Redesigning a nanobody against a plant B-like cyclin

The target was a B-like cyclin from Pentapetalae, possibly a single domain of it: MIYTTIDTFYLTDQQLTNSPSRKDGIDEATETTLRIYGCDLIQESGILLRLPQAVIATAQVLFHRFYCKKSFAQFNVKKVAASCVWLASKLEENPRKARQVLIIFHRMECKRENLPMEYLDFYSKV

The starting binder was this nanobody: QVQLVESGGGLVQPGGSLRLSCAASGFTDNDFDMGWFRQDPGKEREFVAALGSLSGRTAYADSVKGRFTISRDNAKNTLYLQMNNPKPEDTAVYYCARLLGFYRPGDLIKVIYWGQGTQVTVSS

In silico complex, binder last:
Amino acid sequence: MIYTTIDTFYLTDQQLTNSPSRKDGIDEATETTLRIYGCDLIQESGILLRLPQAVIATAQVLFHRFYCKKSFAQFNVKKVAASCVWLASKLEENPRKARQVLIIFHRMECKRENLPMEYLDFYSKV
Amino acid sequence: QVQLVESGGGLVQPGGSLRLSCAASGFTDNDFDMGWFRQDPGKEREFVAALGSLSGRTAYADSVKGRFTISRDNAKNTLYLQMNNPKPEDTAVYYCARLLGFYRPGDLIKVIYWGQGTQVTVSS
């Protein structure tokens, strides 16, 4: 009974340590940052697409499950996030067209690209 | 496994040109945000240029704008930096990098993976 909790914790640690991303040289901190980033993209795009929270949550679960089996070095986090939003919308019977999802992701990227170059230079120099 | 390998560095005269290459291998998908950074001895790495994965938009440091051009060849999995009219202050080790992206206001540019670096020296 007691070691069941320890076994669960140990398996979780092994799962994280043995991830495909870690095998490709992506450290734990970077993987965590990428997971947060992808979930934030799903949240923002879901709000812009007027998707219910249940759909957004499903997309985030699909996103995490995908990167348990695939590497962030091999699969673009922005493209996977978009695919998860689209798929979750179909699975929850609240569909959006793939074009609508892609347009929203492009608009989100273009908004960031309007930032001044001084802003980018500042972070590069730190 | 996965690798980013820079090449094309060397000695160049001021006002000349040089093209740096970054060959990516072991990656399934080339459609990532990519960038070039540079580093003087004893200093922090400095942003030079970036290329966005979804839009293909470019960004440049003010110090190189109008002189350097970032581009890519998806068929060869290769990122380029064309360095026109280089100046002595462009002397540095140049690094190719895969980037997290620059989607949101306030986000830091995060490098996911660094290359090994290639030396560029602009002689007087």
């Amino acid at each position: 009974m007691i070691y069941t909790t320890i076994d669960t914790f140990y398996l979780t640690d092994q799962q994280l340590t043995n991830s495909p991303s870690r095998k490709d040289g992506i450290d734990e901190a970077t993987e965590t940052t990428l997971r947060i980033y992808g979930c934030d993209l799903i949240q923002e795009s879901g709000i812009l697409l007027r998707l219910p929270q249940a759909v957004i949550a499903t997309a985030q679960v699909l996103f995490h499950r995908f990167y348990c089996k695939k590497s962030f070095a091999q699969f673009n986090v922005k493209k996977v996030a978009a695919s998860c939003v689209w798929l979750a919308s179909k699975l929850e019977e609240n569909p959006r067209k793939a074009r609508q999802v892609l347009i929203i992701f492009h608009r989100m990227e273009c908004k960031r690209e309007n930032l001044p170059m001084e802003y980018l230079d500042f972070y590069s120099k730190v | 496994q996965v690798q980013l390998v820079e090449s094309g560095g060397g000695l160049v005269q001021p006002g000349g040109s040089l093209r740096l290459s970054c060959a990516a291998s072991g990656f399934t998908d080339n459609d990532f945000d990519m960038g070039w950074f540079r580093q003087d001895p004893g200093k922090e790495r400095e942003f030079v240029a970036a290329l966005g994965s979804l839009s293909g938009r470019t960004a440049y440091a003010d110090s190189v704008k109008g002189r350097f051009t970032i581009s890519r060849d998806n068929a060869k999995n290769t990122l380029y930096l064309q360095m026109n009219n280089p100046k002595p202050e462009d002397t540095a080790v140049y690094y190719c990098a895969r980037l997290l992206g620059f989607y949101r206001p306030g986000d830091l540019i995060k490098v996911i993976y660094w290359g090994q670096g290639t030396q560029v020296t602009v002689s007087s």

The site combined charged and nonpolar surfaces. Of the nanobody's three binding loops, CDR1 lay along the target's Ala73 to Asn76 loop and paired with its Lys79, CDR2 met target Lys78 and Glu109, and CDR3 covered target Ile26, Leu34 and Tyr37. Residues are numbered sequentially along each chain, without an antibody scheme. All structures and binding effects described here were computed, and none was measured.

The first variant changed binder leucine 54 to isoleucine, arginine 104 to asparagine and aspartate 107 to alanine. Computed binding stayed about level. The binder shifted, Ile54 lost the leucine's contacts with target Lys78 and Glu109, and position 104 gave up a salt bridge to target Glu44. Removing a positive charge beside target Arg112 may have compensated. The starting design was retained.

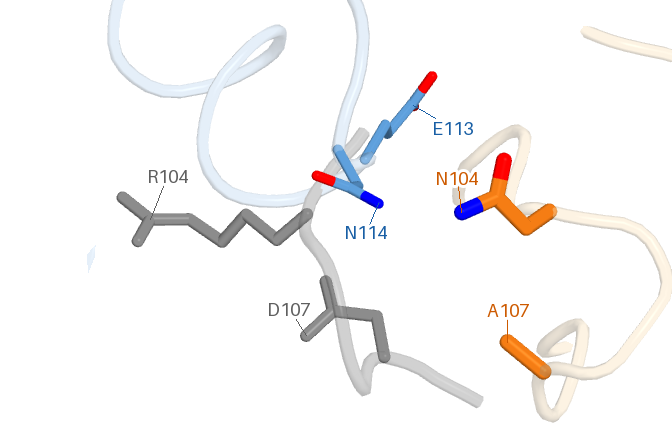
Binder arginine 104 to asparagine and aspartate 107 to alanine are overlaid near target Glu113 and Asn114, with old side chains gray, new ones orange and target residues blue. These views use one predicted model apiece and draw its polar contacts as dashes; only those that persist from model to model count as bonds in the text.

Changing binder leucine 108 to isoleucine, isoleucine 109 to arginine and isoleucine 112 to threonine made little difference to the prediction. Positions 108 and 109 had no lasting target contact before or after. In a shifted pose, Thr112 rested on target Ala73 instead of Ile26 and Leu34. These replacements were not kept.

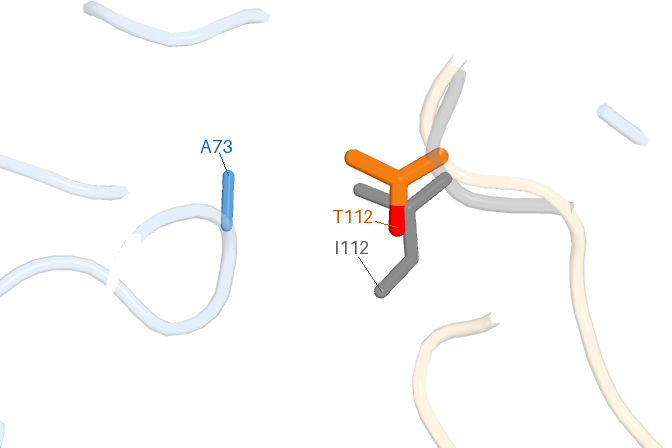
Binder isoleucine 112 to threonine is overlaid beside target Ala73.

The next variant took binder leucine 100 to tyrosine, arginine 104 to aspartate, proline 105 to glycine and aspartate 107 to serine. It scored about even with the starting design, which stayed in place. The pose shifted, with Tyr100 keeping target Leu34 and Tyr37 and adding Thr33, while Asp104 lost the bridge to target Glu44. Gains and losses may have cancelled.

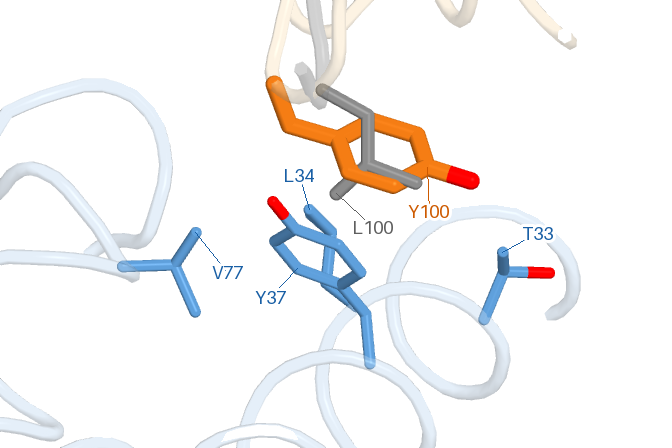
Binder leucine 100 to tyrosine is shown among target Thr33, Leu34, Tyr37 and Val77.

With binder aspartate 31 changed to isoleucine, leucine 54 to phenylalanine and arginine 104 to phenylalanine, computed binding went up. Phe54 kept the leucine's contact with target Lys78 and also reached Lys79, Leu102, Phe105 and His106. Phe104 exchanged charged neighbours for target Tyr37, while Ile31 lost a salt bridge to target Lys79. The added aromatic packing probably outweighed that loss, although neither ring was tested alone. This became the best design so far.

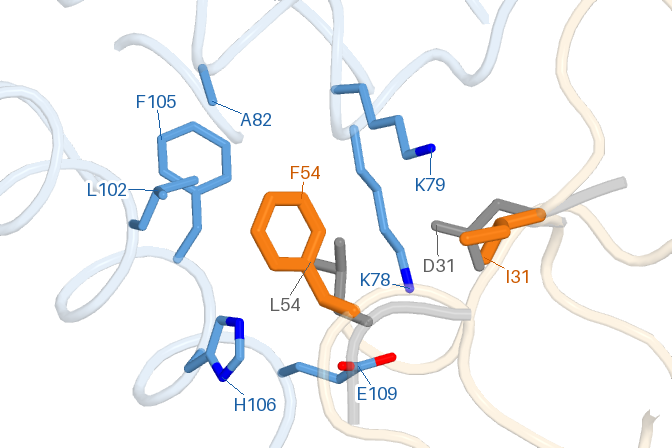
Binder leucine 54 to phenylalanine and aspartate 31 to isoleucine appear with target Lys78, Lys79, Leu102, Phe105 and His106.

On that background, binder isoleucine 31 to aspartate, tyrosine 103 to arginine and lysine 110 to glycine together came out ahead in the prediction. The restored Asp31 regained its bridge to target Lys79, a plausible benefit. Arg103 stayed on target Tyr37 but brought a like charge near target Arg112, and Gly110 lost contact with target Thr33. The binder also shifted, bringing its Leu100 onto target Ile26 and Phe72, so the source of the gain was uncertain. All three replacements were carried forward.

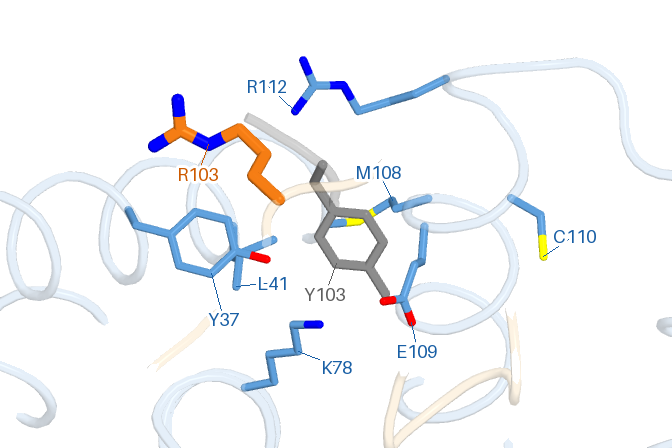
Binder tyrosine 103 to arginine is shown with target Tyr37, Met108, Glu109 and Arg112.

Binder aspartate 29 to glutamate, phenylalanine 32 to serine and proline 105 to arginine were predicted to impair binding severely. Phe32 had lain along target Ala73 to Asn76, whereas the small serine only grazed Asn76. Glu29 kept its charge but lost the bridge to target Lys79, and Arg105 found no steady partner. As the pose shifted, CDR2 also lost hydrogen bonds to target Glu109, suggesting that CDR1 had helped to position the whole binder. The variant was dropped.

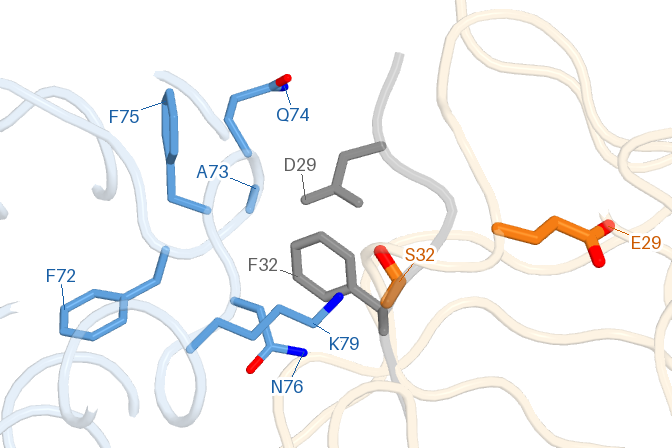
Binder phenylalanine 32 to serine and aspartate 29 to glutamate appear beside target Phe72 to Asn76 and Lys79.

A single replacement, binder leucine 100 to isoleucine, scored above the best design so far and succeeded it. Leucine had touched target Ile26, Leu34, Phe72 and Ala73; isoleucine lay against Thr33, Leu34 and Tyr37. The two side chains are equal in size and both nonpolar, so isoleucine's branching nearer the backbone may have fitted this helical surface better.

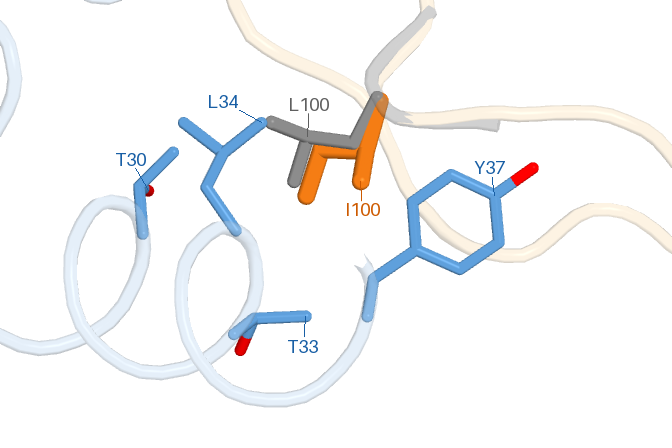
Binder leucine 100 to isoleucine is overlaid against target Thr30, Thr33, Leu34 and Tyr37.

When binder glycine 52 went to tyrosine, isoleucine 100 to tryptophan and tyrosine 113 to methionine, computed binding fell sharply. Trp100 kept the same neighbours, and Tyr52 added contacts with target Glu109, Glu113 and Leu115. Met113, however, lost the tyrosine's hold on target Asp24, Ile26 and Ala73, and binder Ser53 lost its hydrogen bond to target Asn76. The bulky new rings may have caused the accompanying shift in pose. Nothing was carried forward.

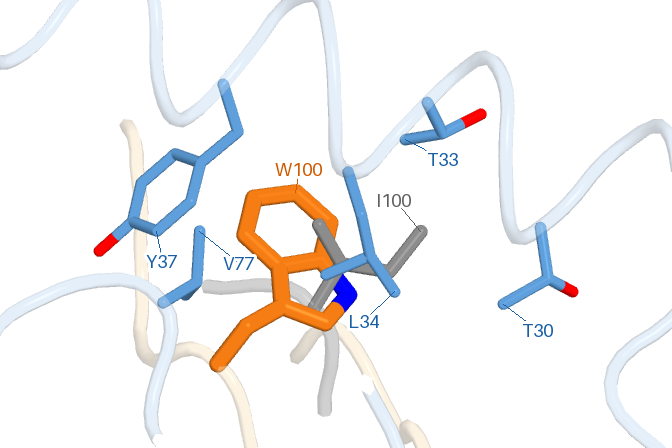
Binder isoleucine 100 to tryptophan is shown with target Thr33, Leu34, Tyr37 and Val77.

Another variant changed binder phenylalanine 32 to leucine, phenylalanine 54 to arginine and valine 111 to glutamate. It came out far behind in the prediction and was set aside. It could not be placed reliably on the target, so its contacts were unknown. Phe54 had lain against target Lys78, Lys79, Leu102 and Phe105, where a positive charge might be unwelcome, but losing the ring of binder Phe32 could also have mattered.

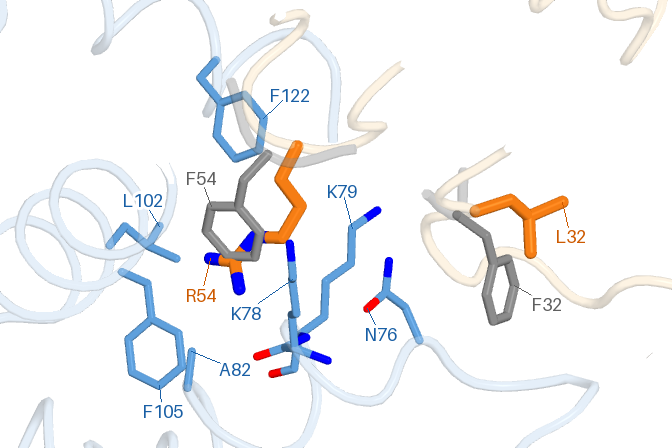
Binder phenylalanine 54 to arginine and phenylalanine 32 to leucine are laid onto the earlier pose near target Asn76, Lys78, Lys79 and Phe105.

Changing binder glycine 26 to serine, glycine 56 to tyrosine and arginine 57 to leucine left computed binding essentially unchanged. Position 26 lost a backbone hydrogen bond to target Gln74, Tyr56 merely brushed target Lys79, and Leu57 rested on target Cys110 as arginine had. A new bridge from binder Asp107 to target Lys111 may have offset the loss. The best design so far stood.

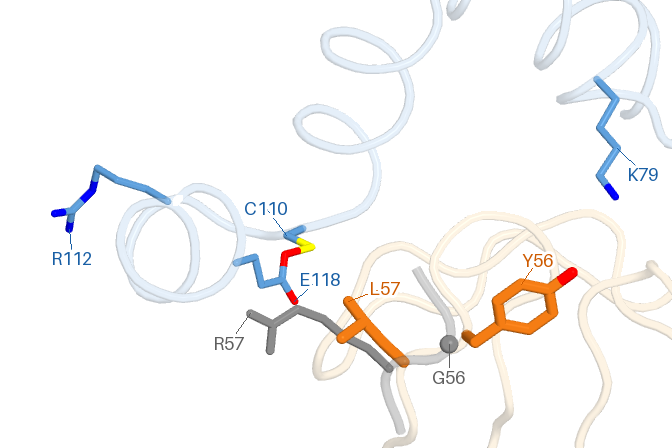
Binder arginine 57 to leucine and glycine 56 to tyrosine appear with target Lys79, Cys110, Arg112 and Glu118.

Binder serine 53 to isoleucine, made alone, was predicted to impair binding greatly. Serine had hydrogen bonded to target Asn76, which isoleucine's side chain cannot do, and no lasting contact took that bond's place. Binder Phe54 also lost target Leu102 and Phe105, and binder Ser55 lost a hydrogen bond to target Glu109. A branched, nonpolar residue here apparently unsettled its CDR2 neighbours. Serine was retained.

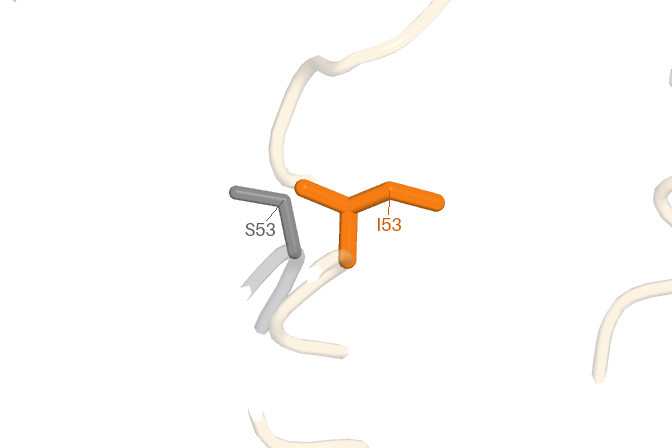
Binder serine 53 to isoleucine is overlaid, with no target residue near enough to draw.

The combination of binder glycine 52 to arginine, arginine 98 to glycine and isoleucine 100 to threonine scored far below the best design so far and was discarded. Arg52 formed a salt bridge with target Glu113, but the binder adopted a different pose. Gly98 lost the arginine's hydrogen bond to the backbone of target Ala73, and Thr100 kept target Tyr37 while losing Thr33 and Leu34. The new bridge seemingly could not repay the losses in CDR3.

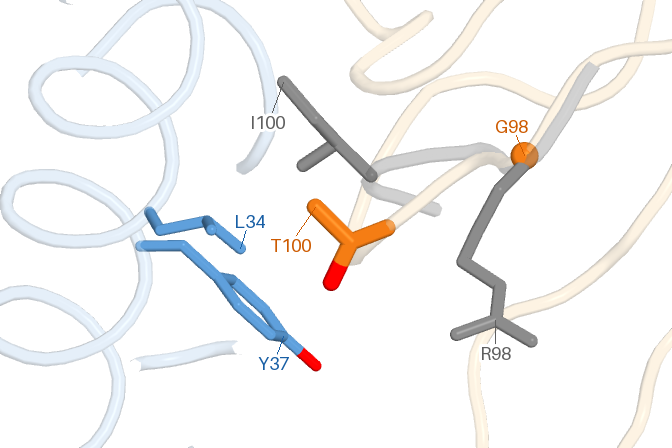
Binder isoleucine 100 to threonine and arginine 98 to glycine are overlaid near target Leu34 and Tyr37.

With binder glycine 26 changed to proline, aspartate 29 to asparagine and aspartate 33 to threonine, computed binding went down steeply. No dependable complex emerged to explain why. The aspartates had paired with target Lys79 and Lys78, respectively, so lost charge attraction was a possible cause, as was proline's restriction of the backbone. This variant was also left behind.

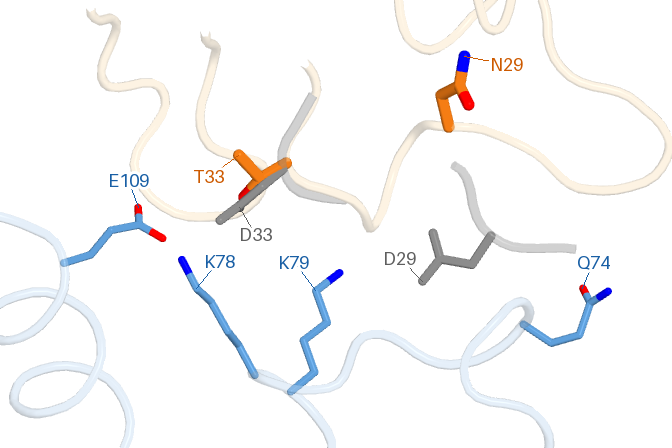
Binder aspartate 33 to threonine and aspartate 29 to asparagine are laid onto the earlier pose beside target Gln74, Lys78, Lys79 and Glu109.

Binder glycine 26 to glutamate, phenylalanine 27 to leucine, serine 53 to arginine and tyrosine 113 to isoleucine were together predicted to improve binding. Arg53 traded the hydrogen bond to target Asn76 for a salt bridge to Glu109, despite lying near target Lys78. Ile113 kept target Ile26 and Ala73, while Glu26 and Leu27 had no steady partners. In the shifted pose, binder Gln1 and Val2 gained contacts with target Lys23, Asp24 and Gln74, and binder Phe54 left its earlier neighbours and rested on target Phe122. No one replacement could be credited, and all four entered the best design so far.

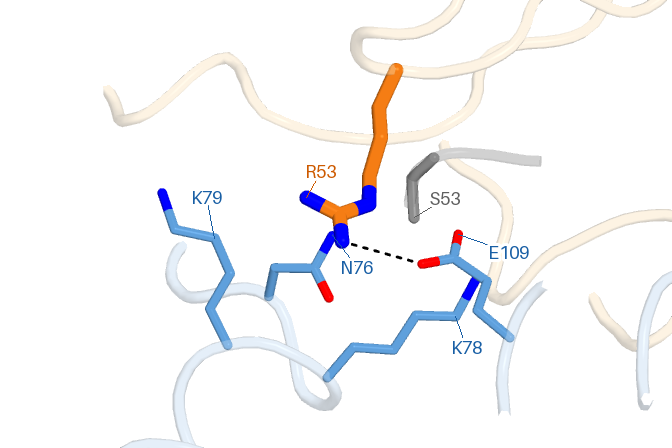
Binder serine 53 to arginine is shown among target Asn76, Lys78, Lys79 and Glu109.

Returning binder arginine 53 to serine and isoleucine 113 to tyrosine, while changing phenylalanine 54 to leucine, came out behind in the prediction. Ser53 lost the bridge to target Glu109 without recovering its bond to Asn76. Leu54 moved to target Lys78, Phe105 and His106, and Tyr113 held target Ala73 but not Ile26. The missing bridge may have contributed, though the pose shifted too. The replacements were not adopted.

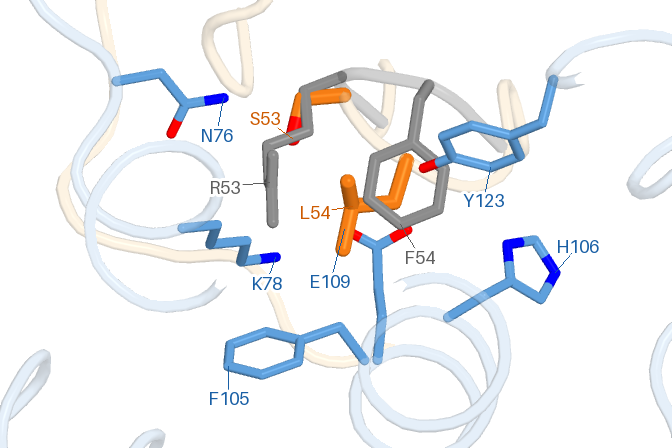
Binder phenylalanine 54 to leucine and arginine 53 to serine are overlaid near target Asn76, Lys78, Phe105, His106 and Glu109.

A variant taking binder arginine 57 to glutamine, isoleucine 109 to phenylalanine and isoleucine 113 to glutamate scored far below the best design so far. Its placement was too uncertain to reveal contacts. Glutamine removed the charge that had paired with target Glu113, and glutamate put a charge where isoleucine had met the nonpolar target Ile26 and Ala73. Either could have been costly, as could the larger ring at binder position 109.

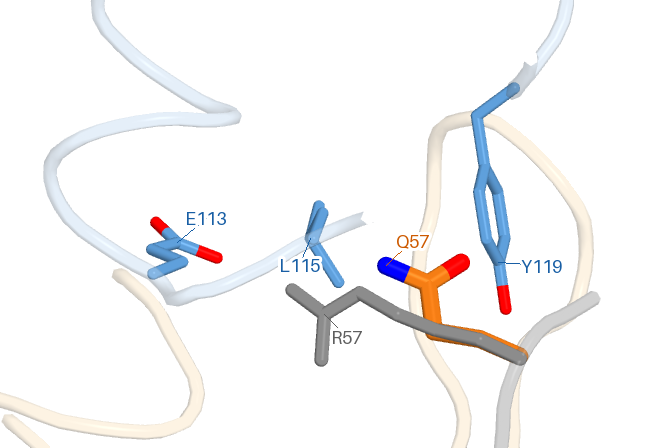
Binder arginine 57 to glutamine is laid onto the earlier pose beside target Glu113, Leu115 and Tyr119.

The best design overall came out far ahead of the start in the prediction, with a confidently modelled interface. It differed from the start by Glu26, Leu27, Arg53, Phe54, Ile100, Arg103, Phe104, Gly110 and Ile113.

Its sequence was: QVQLVESGGGLVQPGGSLRLSCAASELTDNDFDMGWFRQDPGKEREFVAALGRFSGRTAYADSVKGRFTISRDNAKNTLYLQMNNPKPEDTAVYYCARLIGFRFPGDLIGVIIWGQGTQVTVSS

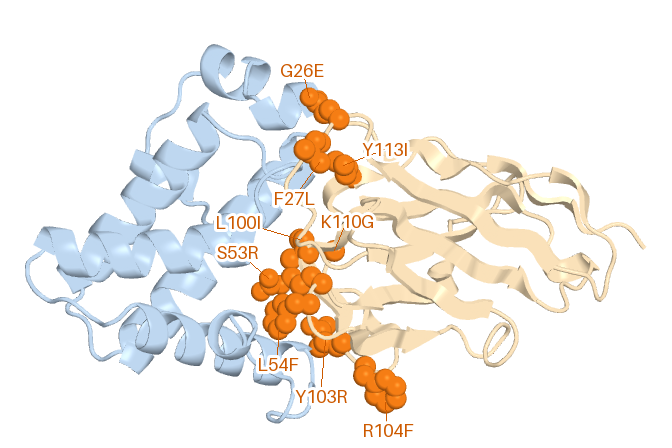
The final complex shows the target in pale blue and the binder in pale orange, with side chains that differ from the start as orange spheres.

The predictions favored a binder matched to each part of the site. In CDR1, that meant aspartates at 29 and 31 facing target Lys79 and an aromatic Phe32 along target Gln74 to Asn76. In CDR2, it meant a polar residue at 53 and phenylalanine at 54, with Arg53 and Arg57 reaching target Glu109 and Glu113 in the final pose. In CDR3, it meant Arg98 bonding to the backbone of target Ala73, and isoleucines at 100, 112 and 113 covering the nonpolar surface of target Ile26, Leu34, Tyr37, Phe72 and Ala73.

The clearest evidence, from single replacements, favored isoleucine over leucine at binder position 100 and argued against isoleucine at 53. Combined replacements suggested, less firmly, avoiding a smaller residue at binder position 32, the removal of CDR1's charge pairs with the target lysines, a positive charge at 54 and a negative charge at 113. Both variants that enlarged binder Gly52 fared far worse despite gaining contacts there, so the predictions favored leaving that position small.